# Mutational analysis of a minibinder against fluorescence recovery protein

The target is a bacterial fluorescence recovery protein, and the binder is a 94-residue miniprotein. The site spans the target's N-terminal segment, an internal loop and neighboring helices, where arginines and lysines lie among nonpolar side chains.

Target sequence: MADLRWSHSEKEVARAAFDAALSRELAAIRKESVAMLERSATSVEVWQVHDFLSEKRDEVDRKYDYRYSVLISVFGRLLHEGWLNETDLTGISPEKLQLIQRSAAAWEKVDA

Starting binder sequence: MKKIRIEEIDDDEEDVDKEVAKNVLESIEDSDNPLFVRYDDVAALFLDDGDRYYLFLFGSGIDEIEVQAVSGLDEETFKEYKKVYQYMFAEELQ

All structures and effects on binding are computed rather than measured, and may be mistaken. Each step mutates the parent, meaning the best binder up to that point, and is compared with it.

## The binder's sheet and adjoining loops

Step 1 introduces Val70Ser, Ser71Gln and Gly72Trp into strand 5 and is expected to hurt. Gln71 keeps the hydrogen bond to target Ser69 and adds packing on target Arg67, while Trp72 retains the backbone hydrogen bond to that arginine. Ser70 loses only a marginal contact. These contacts do not explain the decline, and the starting design remains the parent.

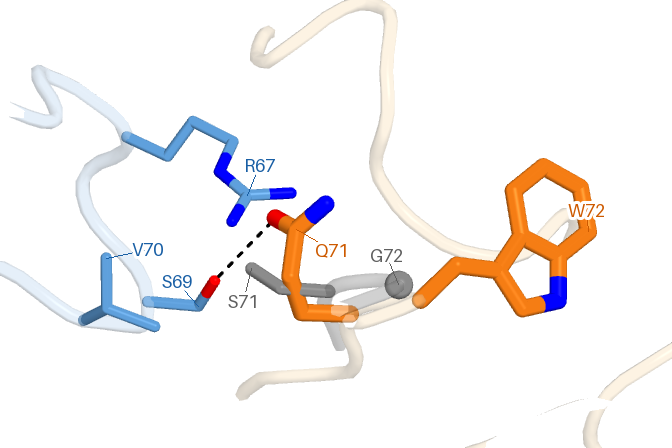
Ser71Gln and Gly72Trp near target Arg67, Ser69 and Val70, with old side chains gray, new ones orange and target residues blue. Here and below, any dashes link polar atoms that lie close in one sampled model; only those that persist from model to model count as bonds in the text.

Step 2, combining Glu14Asp, Asp41Val and Ser71Ala, comes out ahead in the prediction. Loop residue 14 and strand residue 71 both give up hydrogen bonds to target Ser69, and loop residue 41 shifts from target Ala2 to Leu99. The new nonpolar contact may offset the lost bonds, but no mutation can be credited individually. All three are carried forward.

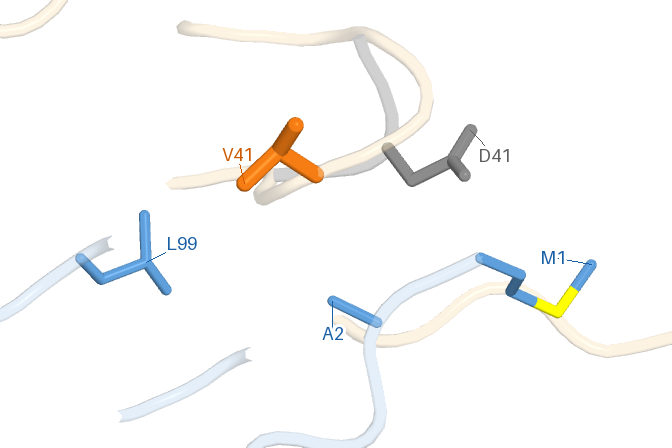
Asp41Val with target Met1, Ala2 and Leu99.

In step 3, Asp40Asn, Leu57Ile and Leu73Phe are predicted to destabilize the complex and are dropped. Ile57 in strand 4 still rests on target Leu4 but no longer reaches Ser69. In the loops, Asn40 has no lasting contact and Phe73 settles against target Val70. Binder Glu76 and Thr77 lose contacts with target Arg62, and binder Gln68 with Arg5, suggesting a small shift in fit.

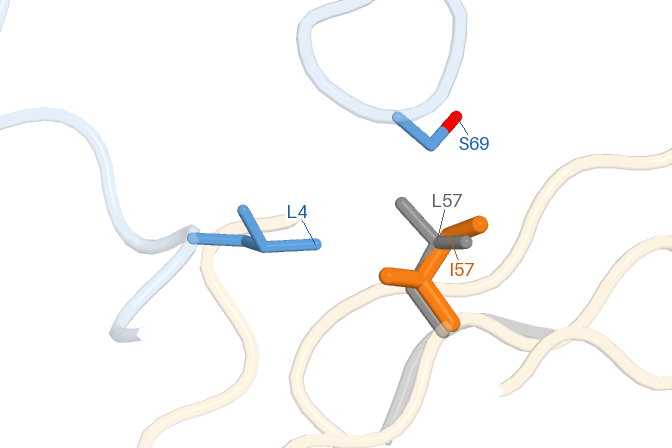
Leu57Ile beside target Leu4 and Ser69.

Step 4 tests Gln68Trp, Asp74Ser and Glu76Trp, with no clear predicted change. Trp68 in strand 5 lies along target Asp3, Leu4 and Arg5 but gives up glutamine's hydrogen bond to the Leu4 backbone. Ser74 makes no lasting contact. Trp76 stays against target Arg62, which loses its polar links to binder residues 76, 77 and 80. Added packing may balance these losses, and the parent is retained.

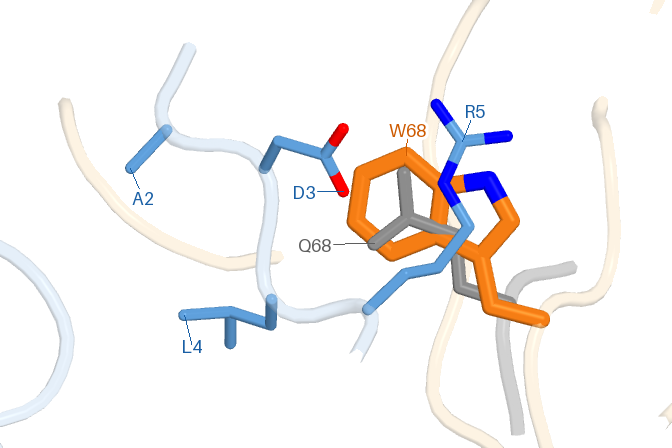
Gln68Trp alongside target Ala2, Asp3, Leu4 and Arg5.

## The binder's second helix

Asp12Glu, Lys83Arg and Val84Glu, in step 5, are expected to hurt greatly and are discarded. No reliable bound arrangement emerges. In the parent, loop residue Asp12 grazes target Tyr68, Lys83 lies against target Val110, and Val84 sits on target Ser103 and Trp107. Putting a carboxylate against that tryptophan is the likeliest cause, since burying charge is costly and the other mutations are conservative.

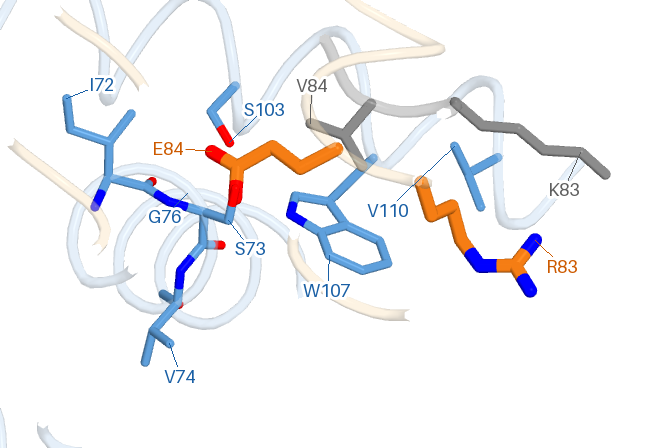
Val84Glu and Lys83Arg, laid onto the parent's pose, near target Ser103, Trp107 and Val110.

Step 6 makes Val37Leu, Val41Asp and Glu80Leu, which together are predicted to stabilize the complex. Leu80 forfeits salt bridges to target Arg62 and Arg77 but keeps a contact with Trp107, a natural partner for leucine. The restored Asp41 hydrogen-bonds to the backbone of target Ala2, while Leu37 in strand 2 stays off the target. Binder Tyr39 gains hydrogen bonds to target Gln98 and Arg102, although some contacts elsewhere lapse, including binder Glu92's salt bridge to Arg102. The credit is shared, and this variant becomes the parent.

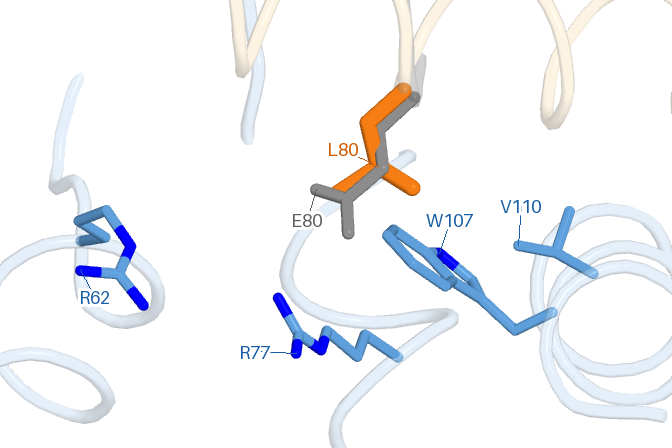
Glu80Leu among target Arg62, Arg77, Trp107 and Val110.

With Glu13Ile, Tyr87Ile and Met88Trp, step 7 falls far behind in the prediction and is rejected. The complex cannot be modelled with confidence. The parent's loop residue Glu13 pairs with target Arg15 and lies on Tyr66 and Tyr68. Binder Tyr87 covers target Ala106, Lys109 and Val110, and binder Met88 fits among target Ile72, Leu99, Arg102 and Ser103. Lost charge, reduced coverage and extra bulk could all contribute.

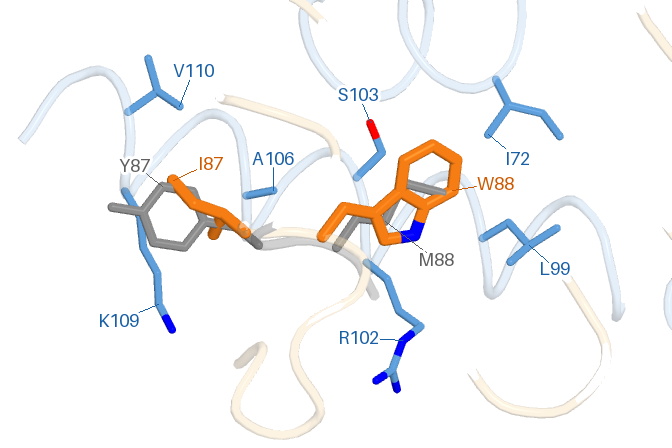
Met88Trp and Tyr87Ile near target Ile72, Leu99, Arg102, Ala106 and Val110.

Step 8 tests Met88Tyr alone, and it is predicted to destabilize the complex strongly. Tyrosine keeps most of methionine's contacts, including the backbone hydrogen bond to target Arg102, but loses target Ile72. Binder Tyr39 also loses its hydrogen bond to Arg102. A flexible chain probably fits here better than a rigid ring, which would also agree with the tryptophan variant. Met88 stays.

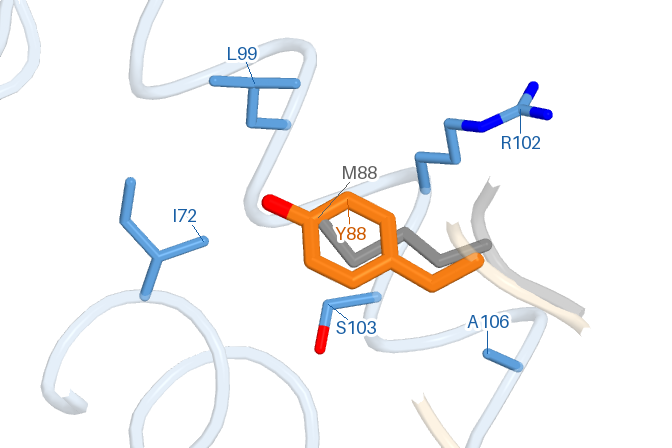
Met88Tyr among target Ile72, Leu99, Arg102, Ser103 and Ala106.

Glu76Ala, in step 9, is expected neither to help nor to hurt. In this parent the glutamate only brushes target Arg62, and alanine makes no lasting contact. Binder Gln94 gains a backbone hydrogen bond to target Lys109 without evident benefit. Position 76 appears to contribute little, and the mutation is not kept.

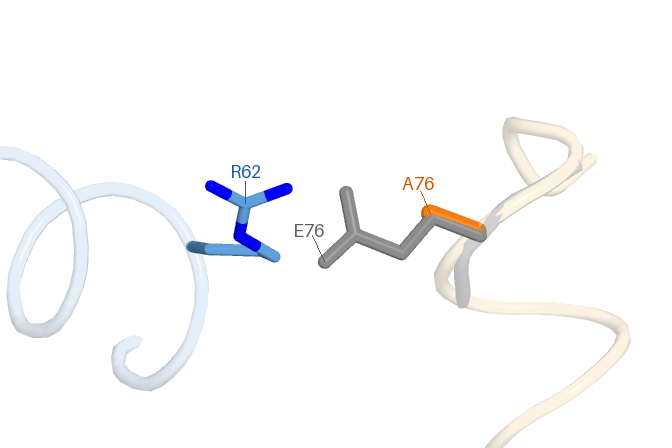
Glu76Ala near target Arg62.

## Strand 5 and the interface rim

Step 10 introduces Val70Ala, which is expected to help and is carried forward. The strand 5 residue goes from a backbone hydrogen bond with target Ser69 to a glancing contact. Elsewhere, binder Asp41 gains a backbone-to-backbone hydrogen bond with target Ala2, and binder Glu64 and Glu66 come to rest on target Met1. The benefit therefore seems indirect: a small nonpolar residue may let the sheet sit better against the target's N-terminus.

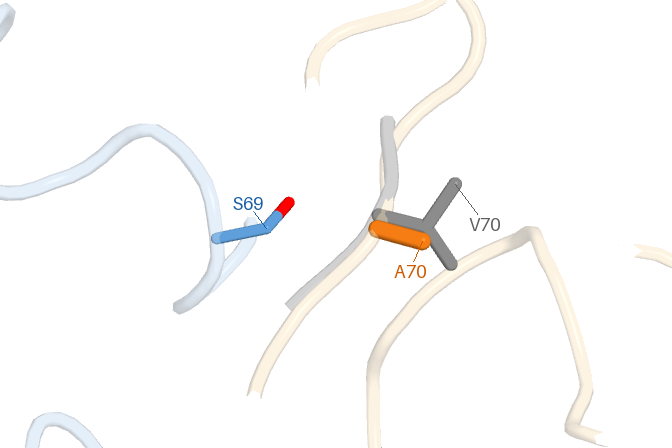
Val70Ala beside target Ser69.

In step 11, Leu55His, Tyr85Leu and Glu91Ile come out far behind in the prediction and are dropped. No dependable binding mode is found, although the original residues only graze the target: Leu55 in strand 4 at target Ser69, Tyr85 in helix 2 at Ile72 and Ser73, and loop residue Glu91 at Arg102. Such light contacts do not explain the result, and disturbed packing within the binder is one possibility.

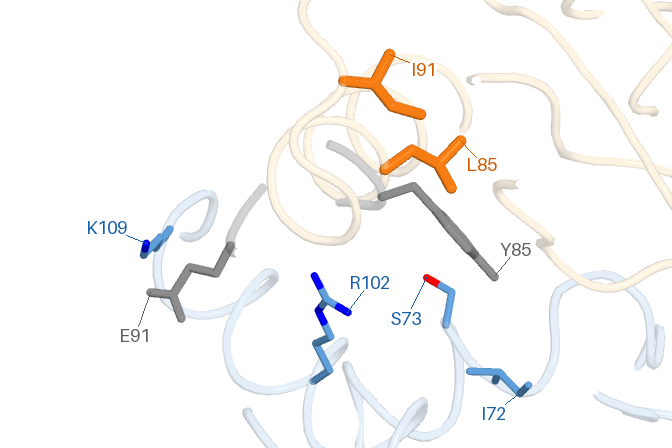
Tyr85Leu and Glu91Ile near target Ile72, Ser73, Arg102 and Lys109.

A large destabilization is predicted for Glu13Arg, Tyr85Asp and Phe89Leu in step 12, so the parent stands. The binder's position is again uncertain. Glu13 had rested on target Tyr68, while Tyr85 lightly touched target Ile72 and Ser73, and Phe89 target Leu99. Arg13 reverses a charge near basic target residues, and the helix loses two aromatic rings, either of which could be damaging.

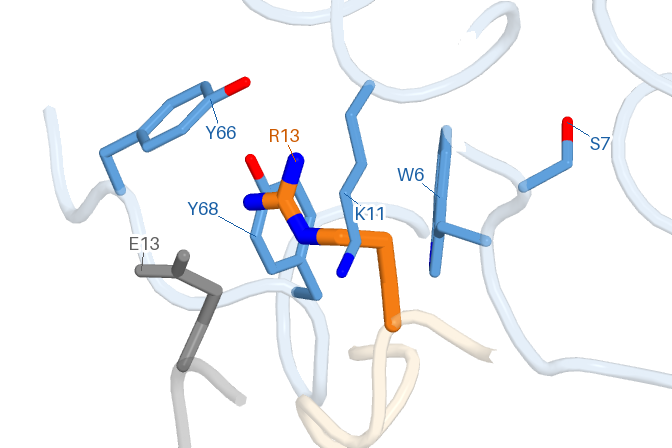
Glu13Arg, laid onto the parent's pose, near target Trp6, Lys11, Tyr66 and Tyr68.

Step 13 combines Glu8Lys, Leu57Met and Ala71Ser and is expected to hurt considerably. Lys8 loses the loop's salt bridge and packing with target Arg5, as like charges would suggest. Met57 still meets target Leu4, and Ser71 only skims target Arg67. Despite a few new contacts, binder Asp41, Val42 and Glu64 each lose one along the target's N-terminus. Charge reversal is a plausible but unisolated cause, and none of the mutations is kept.

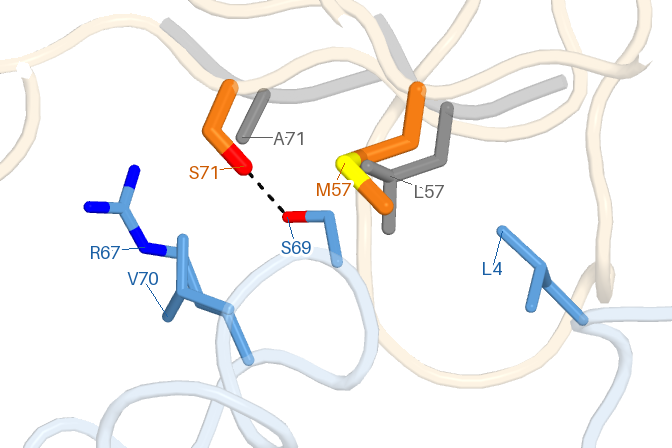
Ala71Ser and Leu57Met with target Leu4, Arg67, Ser69 and Val70.

Leu55Glu, Glu64Ala and Glu91Tyr put step 14 far behind in the prediction, and they too are discarded. The variant has no trustworthy placement on the target. Glu55 puts charge at a nonpolar strand position near target Ser69, Ala64 shortens a side chain that lay on target Met1, and Tyr91 removes an acid near target Arg102. Their effects cannot be separated.

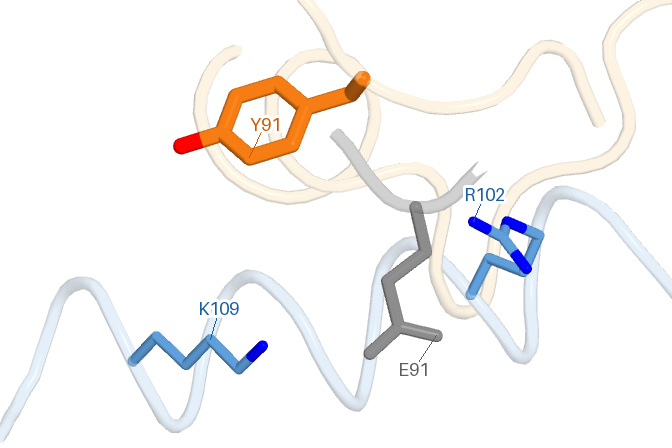
Glu91Tyr, laid onto the parent's pose, near target Arg102 and Lys109.

## Positions flanking the main contacts

Step 15, Ile6Met, leaves predicted stability essentially unchanged and is not adopted. Neither side chain at this loop position stays in contact with the target. The salt bridges from binder Glu8 to target Arg5 and from binder Asp12 to target Lys11 disappear, suggesting that these links alone are not decisive.

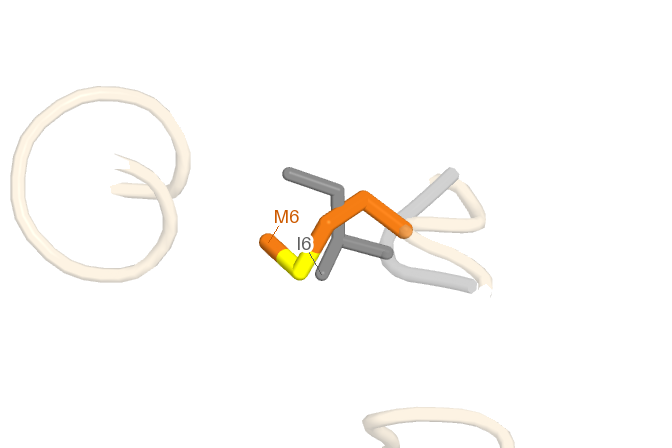
Ile6Met, with no target residue close enough to be drawn.

Phe58Trp, in step 16, is predicted to destabilize the complex, so phenylalanine stays. Either ring in strand 4 only brushes target Leu4. However, binder Asp41 loses its backbone-to-backbone bond with target Ala2, binder Glu64 leaves target Met1, and binder Asp12 loses its salt bridge to target Lys11. The larger ring may disturb the sheet that receives the target's N-terminus.

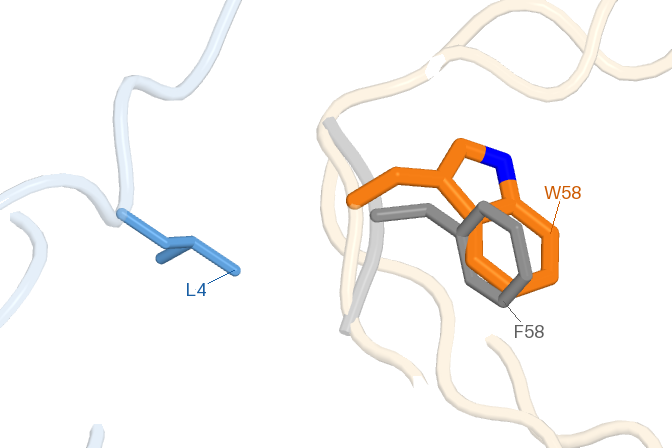
Phe58Trp near target Leu4.

For Lys83Arg in step 17, the prediction is level with the parent, which is retained. Both side chains are long and positive, and both just reach target Val110 from helix 2. This tolerance, although seen in a later parent, points to Val84Glu or Asp12Glu as the source of the loss in step 5.

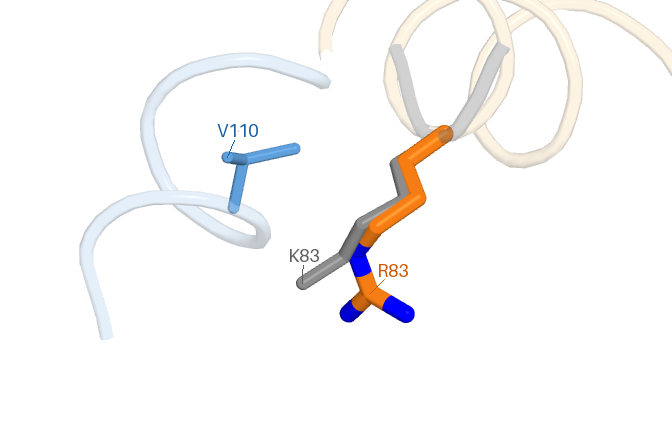
Lys83Arg near target Val110.

Step 18 makes Glu76Met, Lys83Gln and Glu91Pro, which are expected to hurt severely and are rejected. No convincing complex forms in the model. The original residues make only slight contact with target Arg62, Val110 and Arg102, respectively. Positions 76 and 83 have tolerated other substitutions, so suspicion falls on Pro91, which removes a charge and restricts the backbone just after helix 2.

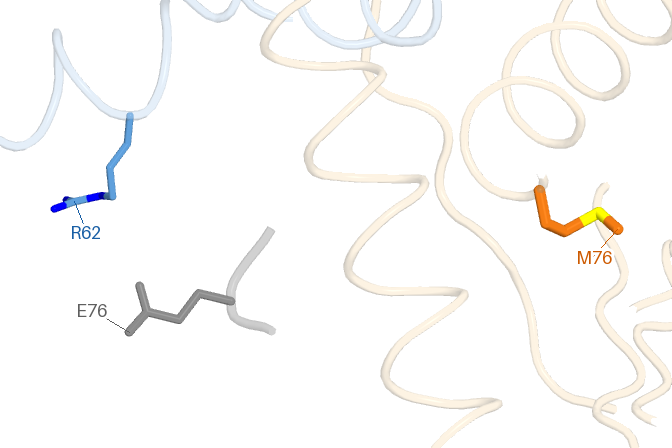
Glu76Met, laid onto the parent's pose, near target Arg62.

In step 19, Glu8Leu, Phe58Tyr and Ala70Leu are predicted to destabilize the complex substantially and are not kept. Leu8 abandons target Arg5, Tyr58 loses a faint contact with target Leu4, and Leu70 merely skims target Ser69. Binder Asp12 and Asp15 lose their salt bridges to target Lys11 and Arg67, and binder Asp41 loses its backbone-to-backbone bond with target Ala2. Bulk at position 70 may undo alanine's benefit, though the other mutations could contribute.

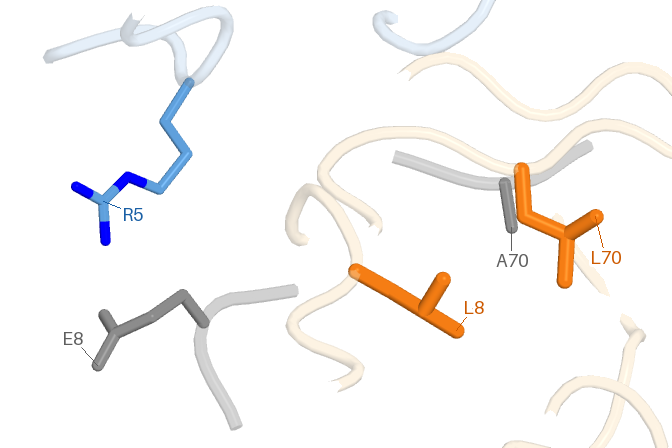
Ala70Leu and Glu8Leu, with target Arg5.

## The resulting interface

The best design is the variant from step 10, which differs from the start by Glu14Asp, Val37Leu, Val70Ala, Ser71Ala and Glu80Leu. It comes out far ahead of the start in the prediction, with a confidently modelled interface.

Final binder sequence: MKKIRIEEIDDDEDDVDKEVAKNVLESIEDSDNPLFLRYDDVAALFLDDGDRYYLFLFGSGIDEIEVQAAAGLDEETFKLYKKVYQYMFAEELQ

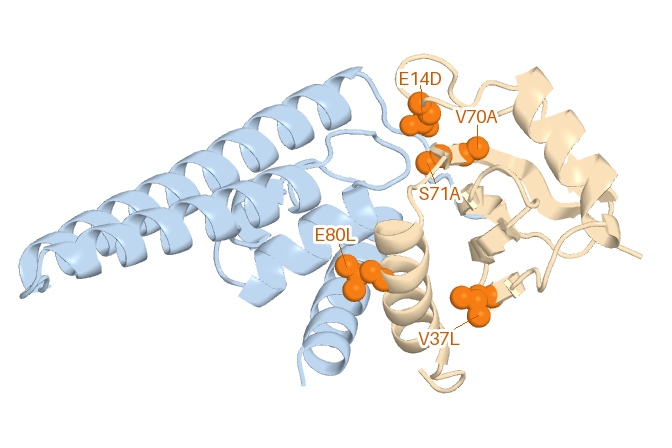
The final complex, with the target pale blue, the binder pale orange and side chains that differ from the start as orange spheres.

The predictions favor a nonpolar and aromatic face on the binder's second helix. Binder Leu80, Tyr81 and Val84 gather around target Trp107, Tyr87 covers target Ala106, Lys109 and Val110, and flexible Met88 lies against target Leu99 and Ser103. Aromatic replacements at 88 are disfavored, as is probably charge at 84, whereas positions 76 and 83 allow some variation.

At the target's N-terminus, the models favor hydrogen bonds to its backbone from binder Asp41 and Gln68, with binder Val42 and Leu57 against target Leu4. The sheet does best with alanine at 70 and with phenylalanine rather than tryptophan at 58. Around these contacts, binder Tyr39 hydrogen-bonds to target Gln98 and Arg102, and an acidic binder loop meets target Arg5, Lys11 and Arg67.

The predictions also argue for caution in removing the binder's acids at 8, 13 and 91 or replacing Leu55 and Tyr85. Every variant that did so fared far worse in the models, although none of those mutations was tested alone.